Designing a minibinder against a zinc-ribbon domain-containing protein

The target is a zinc-ribbon domain-containing protein from Eubacteriales.

Target sequence: MDERVRELLDRVRGTALTVSEAAGTTARYAAKCAGQTVDIAKLNMKIFDLKSDINNLLREVGQTVYDTHLGRTADQSALEEKLGQIDQKNRAIDELKDRIAALKHAKECPACGASCGRDDKFCKSCGRPF

Starting binder: SERRRRRRQLRRLAEELIDKMRARGSANAPEVAALLAQLIEAMDDMSDEDLDAFERVLIELLAAASA

In silico complex, binder last:
């Protein structure tokens, strides 16, 4: 087993099985912050999956180009379809990165839970200072 | 392909684990999510043995989270 994979798996098991708690208003705020962080992690997972798909498509495109170099017949329609799929997946990645940036730019008011801009000095909903 | 389908299945299991931890109020859900994202990023470099181990850990933790 790869040493890095083993270390990550051990950390996941250890962290997931550790009991942890928070209480009161801090618990409510911590739960909302944890939700945004979890959402960012899920978006990154989707980005990694799309990057893997693109790498496979690029490998197939490269194989087609090399086959043409050797004088073999290339299916131009299939090549164009793969390039189109790469374009679509790159656009999807860009959209996911925009969603991540929006989540990182927002913060939640600890008093009322409203979503505010990261640089706001007061909560736009309840007026409490950050 | 079979490898691509497996990668998507493991991602879905990871998301389910994170969702269950978040629903139970686990303060560790963000750290687990970050670690799982690193594992997902590394999946293209994993052997079949490593993928098997990853799947076993996810199934184990999902069972624990459902108890």
């Amino acid at each position: 087993m790869d040493e890095r994979v083993r270390e990550l798996l051990d950390r996941v098991r250890g962290t997931a099985l550790t009991v942890s708690e928070a209480a009161g208003t801090t618990a409510r705020y911590a739960a909302k912050c944890a939700g945004q962080t979890v959402d960012i992690a899920k978006l990154n997972m989707k980005i990694f999956d799309l990057k893997s798909d693109i790498n496979n498509l690029l490998r197939e495109v490269g194989q087609t180009v090399y086959d043409t170099h050797l004088g073999r017949t290339a299916d131009q329609s299939a090549l164009e379809e793969k390039l189109g799929q790469i374009d679509q997946k790159n656009r999807a990645i860009d959209e996911l990165k925009d969603r991540i940036a929006a989540l990182k730019h927002a913060k939640e008011c600890p008093a009322c839970g409203a979503s505010c801009g990261r640089d706001d000095k007061f909560c736009k909903s309840c007026g409490r200072p950050f | 392909s079979e490898r691509r389908r497996r990668r998507r299945q493991l991602r879905r299991l990871a998301e389910e684990l994170i969702d269950k931890m978040r629903a139970r109020g686990s303060a560790n859900a963000p750290e687990v999510a970050a670690l799982l994202a690193q594992l997902i990023e590394a999946m293209d470099d994993m052997s079949d043995e490593d993928l098997d181990a990853f799947e076993r850990v996810l199934i184990e933790l999902l069972a624990a989270a459902s108890a």

Every structure and binding effect described here comes from prediction rather than measurement.

We begin with Pro30→Thr and Glu49→Leu in the binder, a pair predicted to be severely damaging. Pro30 rests against the target's Ala34 and Thr37, while Glu49 only grazes its Met1. The variant cannot be placed reliably, so we have no new contacts to inspect, but the more engaged proline is the likelier loss. The starting sequence remains our working design.

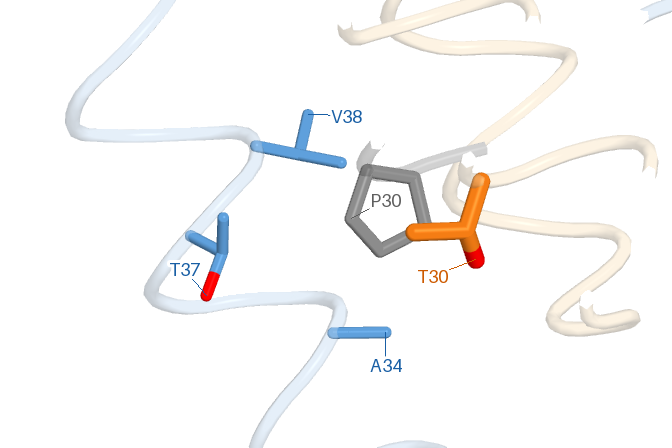
Pro30→Thr is overlaid on the earlier pose, with the old side chain gray, the new one orange, and target Ala34, Thr37 and Val38 blue. These views use one predicted model apiece and draw its polar contacts as dashes; some don't hold up in repeat predictions, and the text doesn't count them.

Next come Arg4→Asn and Glu31→Ala, which are predicted to be tolerated. Asn4 gains a hydrogen bond to target Asn56, while Ala31 gives up most of the contact with target Thr15. These effects may cancel or may both be small, and neither mutation is kept.

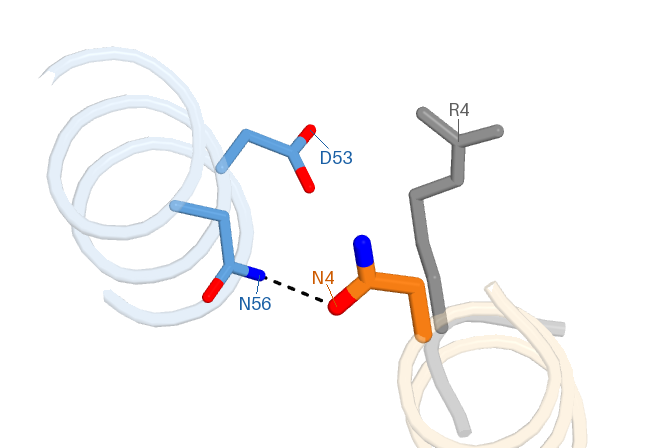
Arg4→Asn is shown beside target Asp53 and Asn56.

Step three brings Arg11→Leu and Ala37→Gln, and the prediction is advantageous. Leu11 surrenders a salt bridge to target Asp49 but still lies against that residue and Met45. Gln37 keeps alanine's contact with target Met45 and also reaches its neighbor Asn44, while binder Glu15 gains a salt bridge to target Lys46. Leucine plausibly suits the greasy methionine, and glutamine covers more surface, though we cannot divide the credit. Both enter the working design.

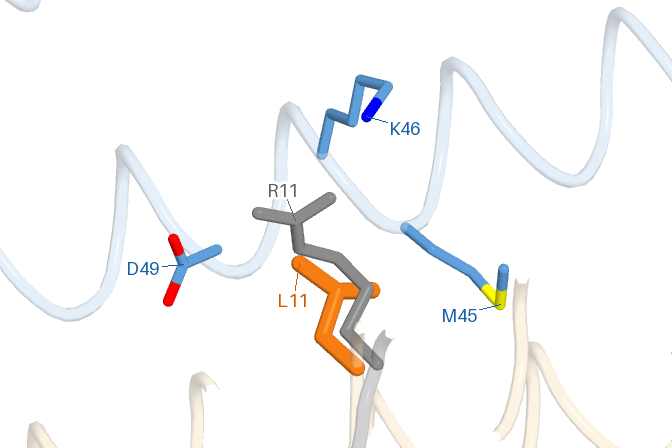
Arg11→Leu appears with target Met45, Lys46 and Asp49.

With Asn28→Trp and Phe54→Trp, the predicted effect is severely damaging, and no dependable pose emerges. Asn28, on the binder's second helix, normally hydrogen-bonds to target Ser20 and the backbone of Thr15 and Thr18. Phe54, on the third, meets target Leu9. Tryptophan could disrupt the polar contacts or crowd either site.

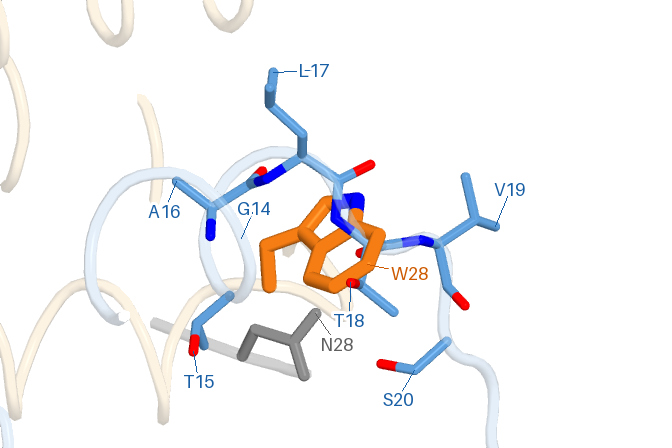
Asn28→Trp is overlaid on the earlier pose, alongside target Gly14 through Ser20.

Asp44→Leu with Phe54→Met is also predicted to be very damaging. Leu44 trades a hydrogen bond to target Ser52 for contact with target Phe48, and Met54 still meets target Leu9. Elsewhere, binder Arg7 loses its salt bridge to target Asp49 and its contact with Ser52. That disturbance may matter, but the contacts do not single out a cause.

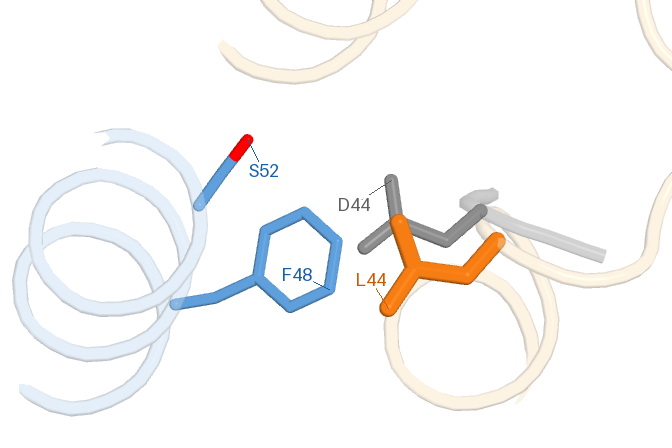
Asp44→Leu is drawn with target Phe48 and Ser52.

Now take Arg7→Thr and Ala33→Met, predicted to be strongly damaging. From the binder's first helix, Arg7 forms salt bridges with target Asp49 and Asp53, whereas threonine merely brushes target Phe48. Met33 adds target Thr37 to the existing Val38 contact. Removing a positive charge from an acidic patch seems the simplest explanation, although methionine's bulk could contribute.

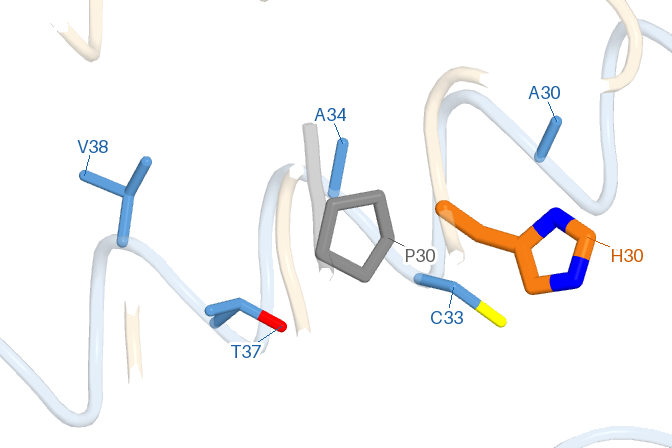
Arg7→Thr is shown with target Phe48, Asp49, Ser52, Asp53 and Asn56.

For Glu15→Tyr and Leu61→Tyr, the prediction is damaging. Tyr15 exchanges the salt bridge to target Lys46 for contacts with target Lys42 and Met45, including a backbone hydrogen bond. Leu61 nestles among the target's Val12, Arg13, Ala16 and Leu17, and tyrosine loses Val12. A flat ring may fit there less well than a branched side chain.

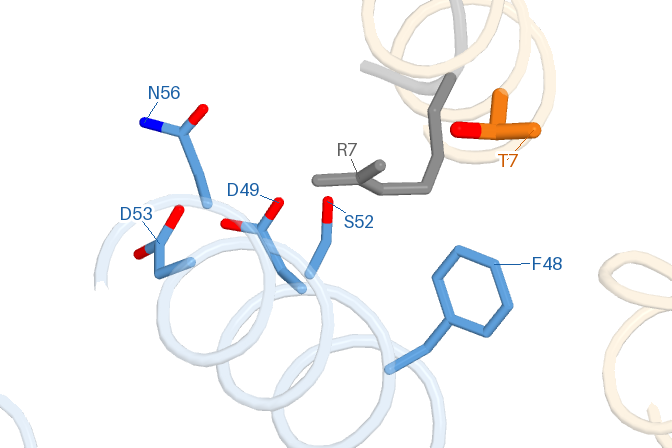
Leu61→Tyr appears among target Val12, Arg13, Ala16 and Leu17.

Leu10→Phe and Ala53→Glu come out as tolerated in the prediction. Binder position 10 makes no consistent target contact with either side chain. Glu53 gains a salt bridge to target Arg13 and closer contact with Met1 and Leu9, but binder Ile18 loses target Met45, among other shifts. An extra salt bridge need not improve the whole, and the working design stays put.

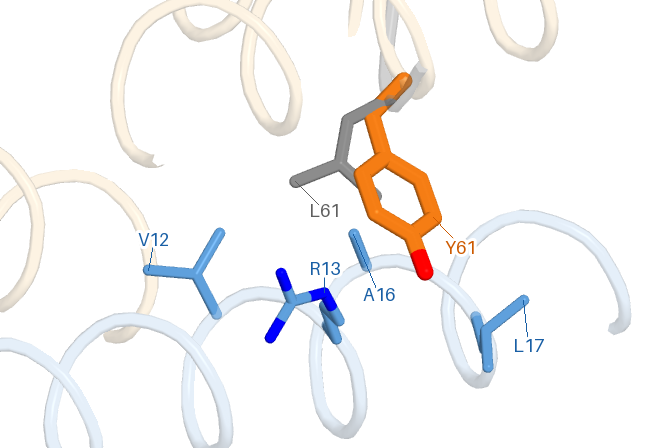
Ala53→Glu is drawn beside target Met1, Leu9 and Arg13.

Two acidic binder side chains get shorter in Glu31→Asp and Glu49→Asp, a step predicted to be neutral. Position 31 largely withdraws from target Thr15, and position 49 loses its faint touch on target Met1. Together with the earlier Ala31, this suggests that these contacts contribute little. Neither mutation is retained.

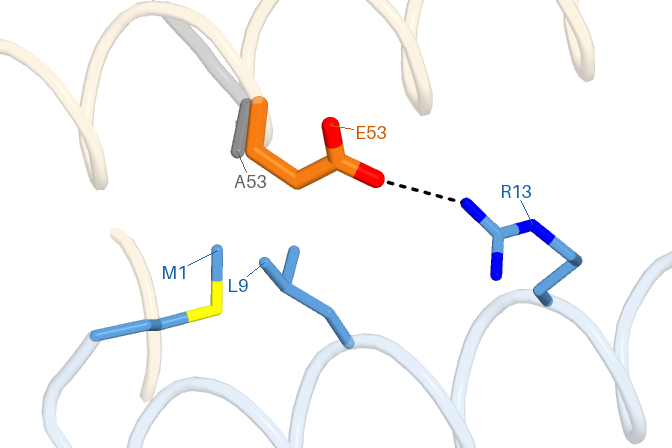
Glu31→Asp is shown next to target Thr15.

Ala27→Leu and Phe54→Asn together are predicted to be damaging. In the binder's loop, Leu27 loses alanine's slight contact with target Ser20, and neighboring Asn28 loses contacts too. Asn54 no longer engages target Leu9. A small polar amide is probably a poor partner for that leucine, though the loop may share the blame.

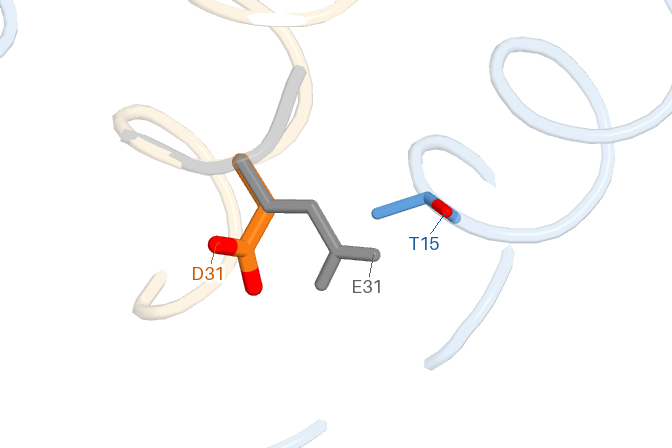
Phe54→Asn appears with target Val5 and Leu9.

The next pair, Arg22→Ile and Leu61→Phe, likewise gives a damaging prediction. Ile22 keeps contact with target Val38 but cannot replace the salt bridge to target Asp39. Phe61 loses target Val12, just as tyrosine does. Both rings also coincide with binder Met21 leaving target Ala16, which hints that their bulk displaces nearby contacts.

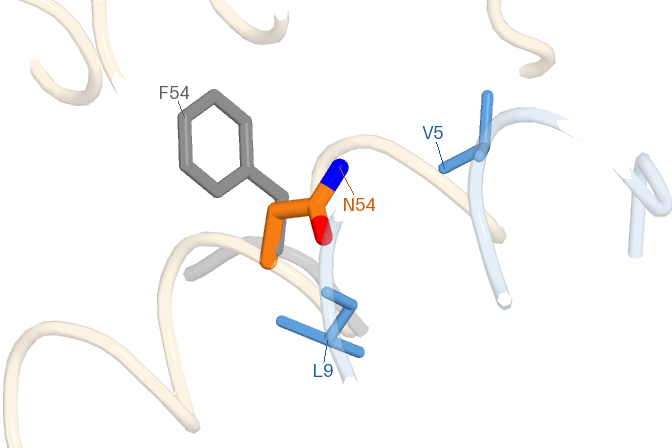
Leu61→Phe is drawn among target Val12, Arg13, Ala16 and Leu17.

What about Ile18→Tyr with Pro30→Tyr? It is predicted to be severely damaging. Tyr18 keeps target Met45 but shifts from Lys42 toward Val38 and Ala41. Tyr30 retains only target Thr37, where proline also touches Ala34 and Val38. The compact proline appears to match this surface better, although either tyrosine could cause crowding.

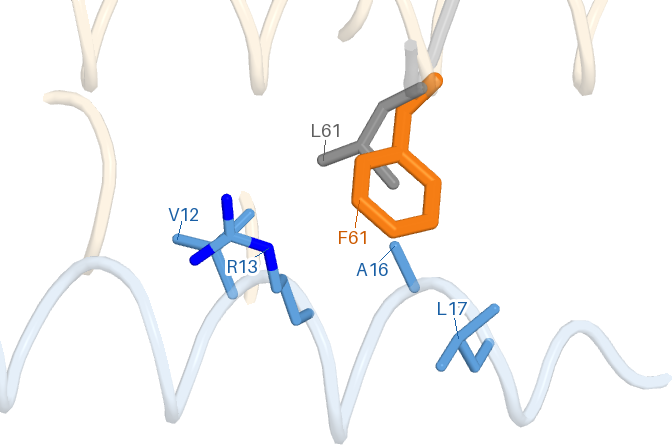
Ile18→Tyr is shown with target Val38, Ala41, Lys42 and Met45.

Asp19→Glu and Phe54→Val are predicted to be tolerated. Glu19 preserves the salt bridge to target Lys42, while approaching the like charge of target Asp39. Val54 still meets target Leu9, so that contact apparently does not require an aromatic ring. The working design is unchanged.

Wait: one step belongs earlier in this order, directly after Arg7→Thr and Ala33→Met, against this same working design. Pro30→His with Leu36→Tyr is predicted to be severely damaging. Proline touches target Ala34, Thr37 and Val38, and Leu36 touches target Val12. The variant has no reliable pose, perhaps because larger, more polar rings fit these surfaces poorly.

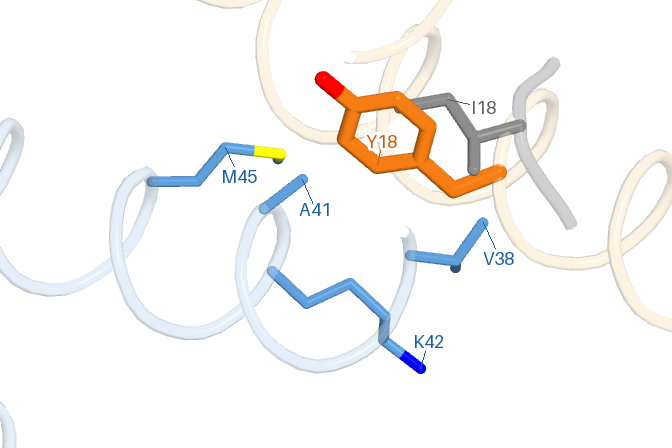
Ile18→Tyr is shown with target Val38, Ala41, Lys42 and Met45.



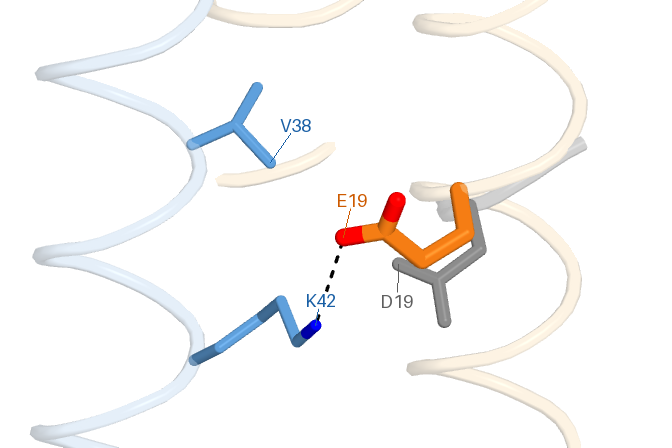
Asp19→Glu appears beside target Val38 and Lys42.

Then we have Arg8→Lys and Ile40→Tyr, predicted to be advantageous. Lys8 preserves arginine's salt bridges to target Asp49 and Asp53. Tyr40 keeps isoleucine's contacts with target Met45 and Phe48 and extends to Asp49, with which it forms a hydrogen bond. A ring with a polar tip seems well suited to this border between greasy and acidic surface, though no variant separates the mutations. Both join the working design.

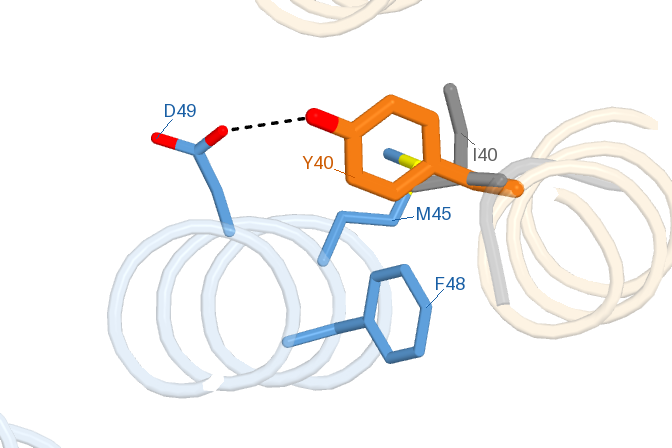
Ile40→Tyr is drawn with target Met45, Phe48 and Asp49.

Leu11→Ile and Ala29→Gly are predicted to be severely damaging. Leu11 lies against target Met45 and Asp49, and Ala29 just skims target Val38. The variant has no trustworthy pose, so contacts cannot explain the drop. Glycine and isoleucine both favor helices less than the residues they replace, which may unsettle the binder.

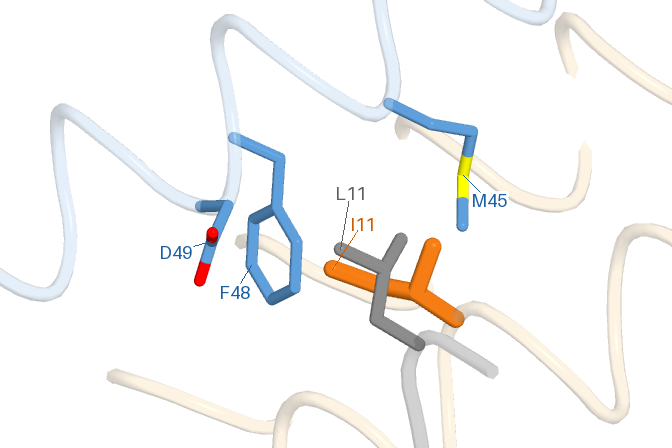
Leu11→Ile is shown near target Met45, Phe48 and Asp49.

The best design overall carries Arg8→Lys, Arg11→Leu, Ala37→Gln and Ile40→Tyr. It is predicted to be far better than the start, with a confidently modeled interface.

Final binder: SERRRRRKQLLRLAEELIDKMRARGSANAPEVAALLQQLYEAMDDMSDEDLDAFERVLIELLAAASA

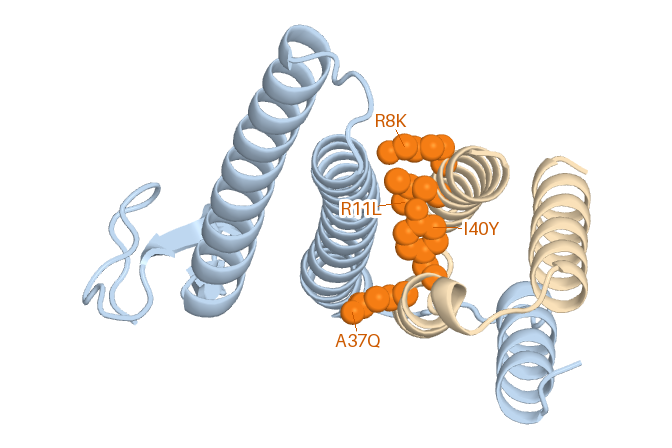
The whole complex has the target in pale blue and the binder in pale orange, with side chains that differ from the start as orange spheres.

So what does this target want? The predictions favor matched charges along the binder's first helix: positive residues at 7 and 8 facing target Asp49 and Asp53, arginine at 22 facing target Asp39, and acids at 15 and 19 facing target Lys46 and Lys42. Around target Met45, they favor the binder's Leu11, Gln37 and Tyr40, which combine nonpolar contact with polar reach.

Elsewhere on the binder, they favor keeping the hydrogen-bonding Asn28, the compact Pro30, leucine at 61, and phenylalanine or valine at 54, while position 31 is more forgiving. Because the mutations come in pairs, the cautions are inferences, but the predictions argue against large aromatic rings at 28, 30 and 61, a small polar residue at 54, and removing the charge at 7.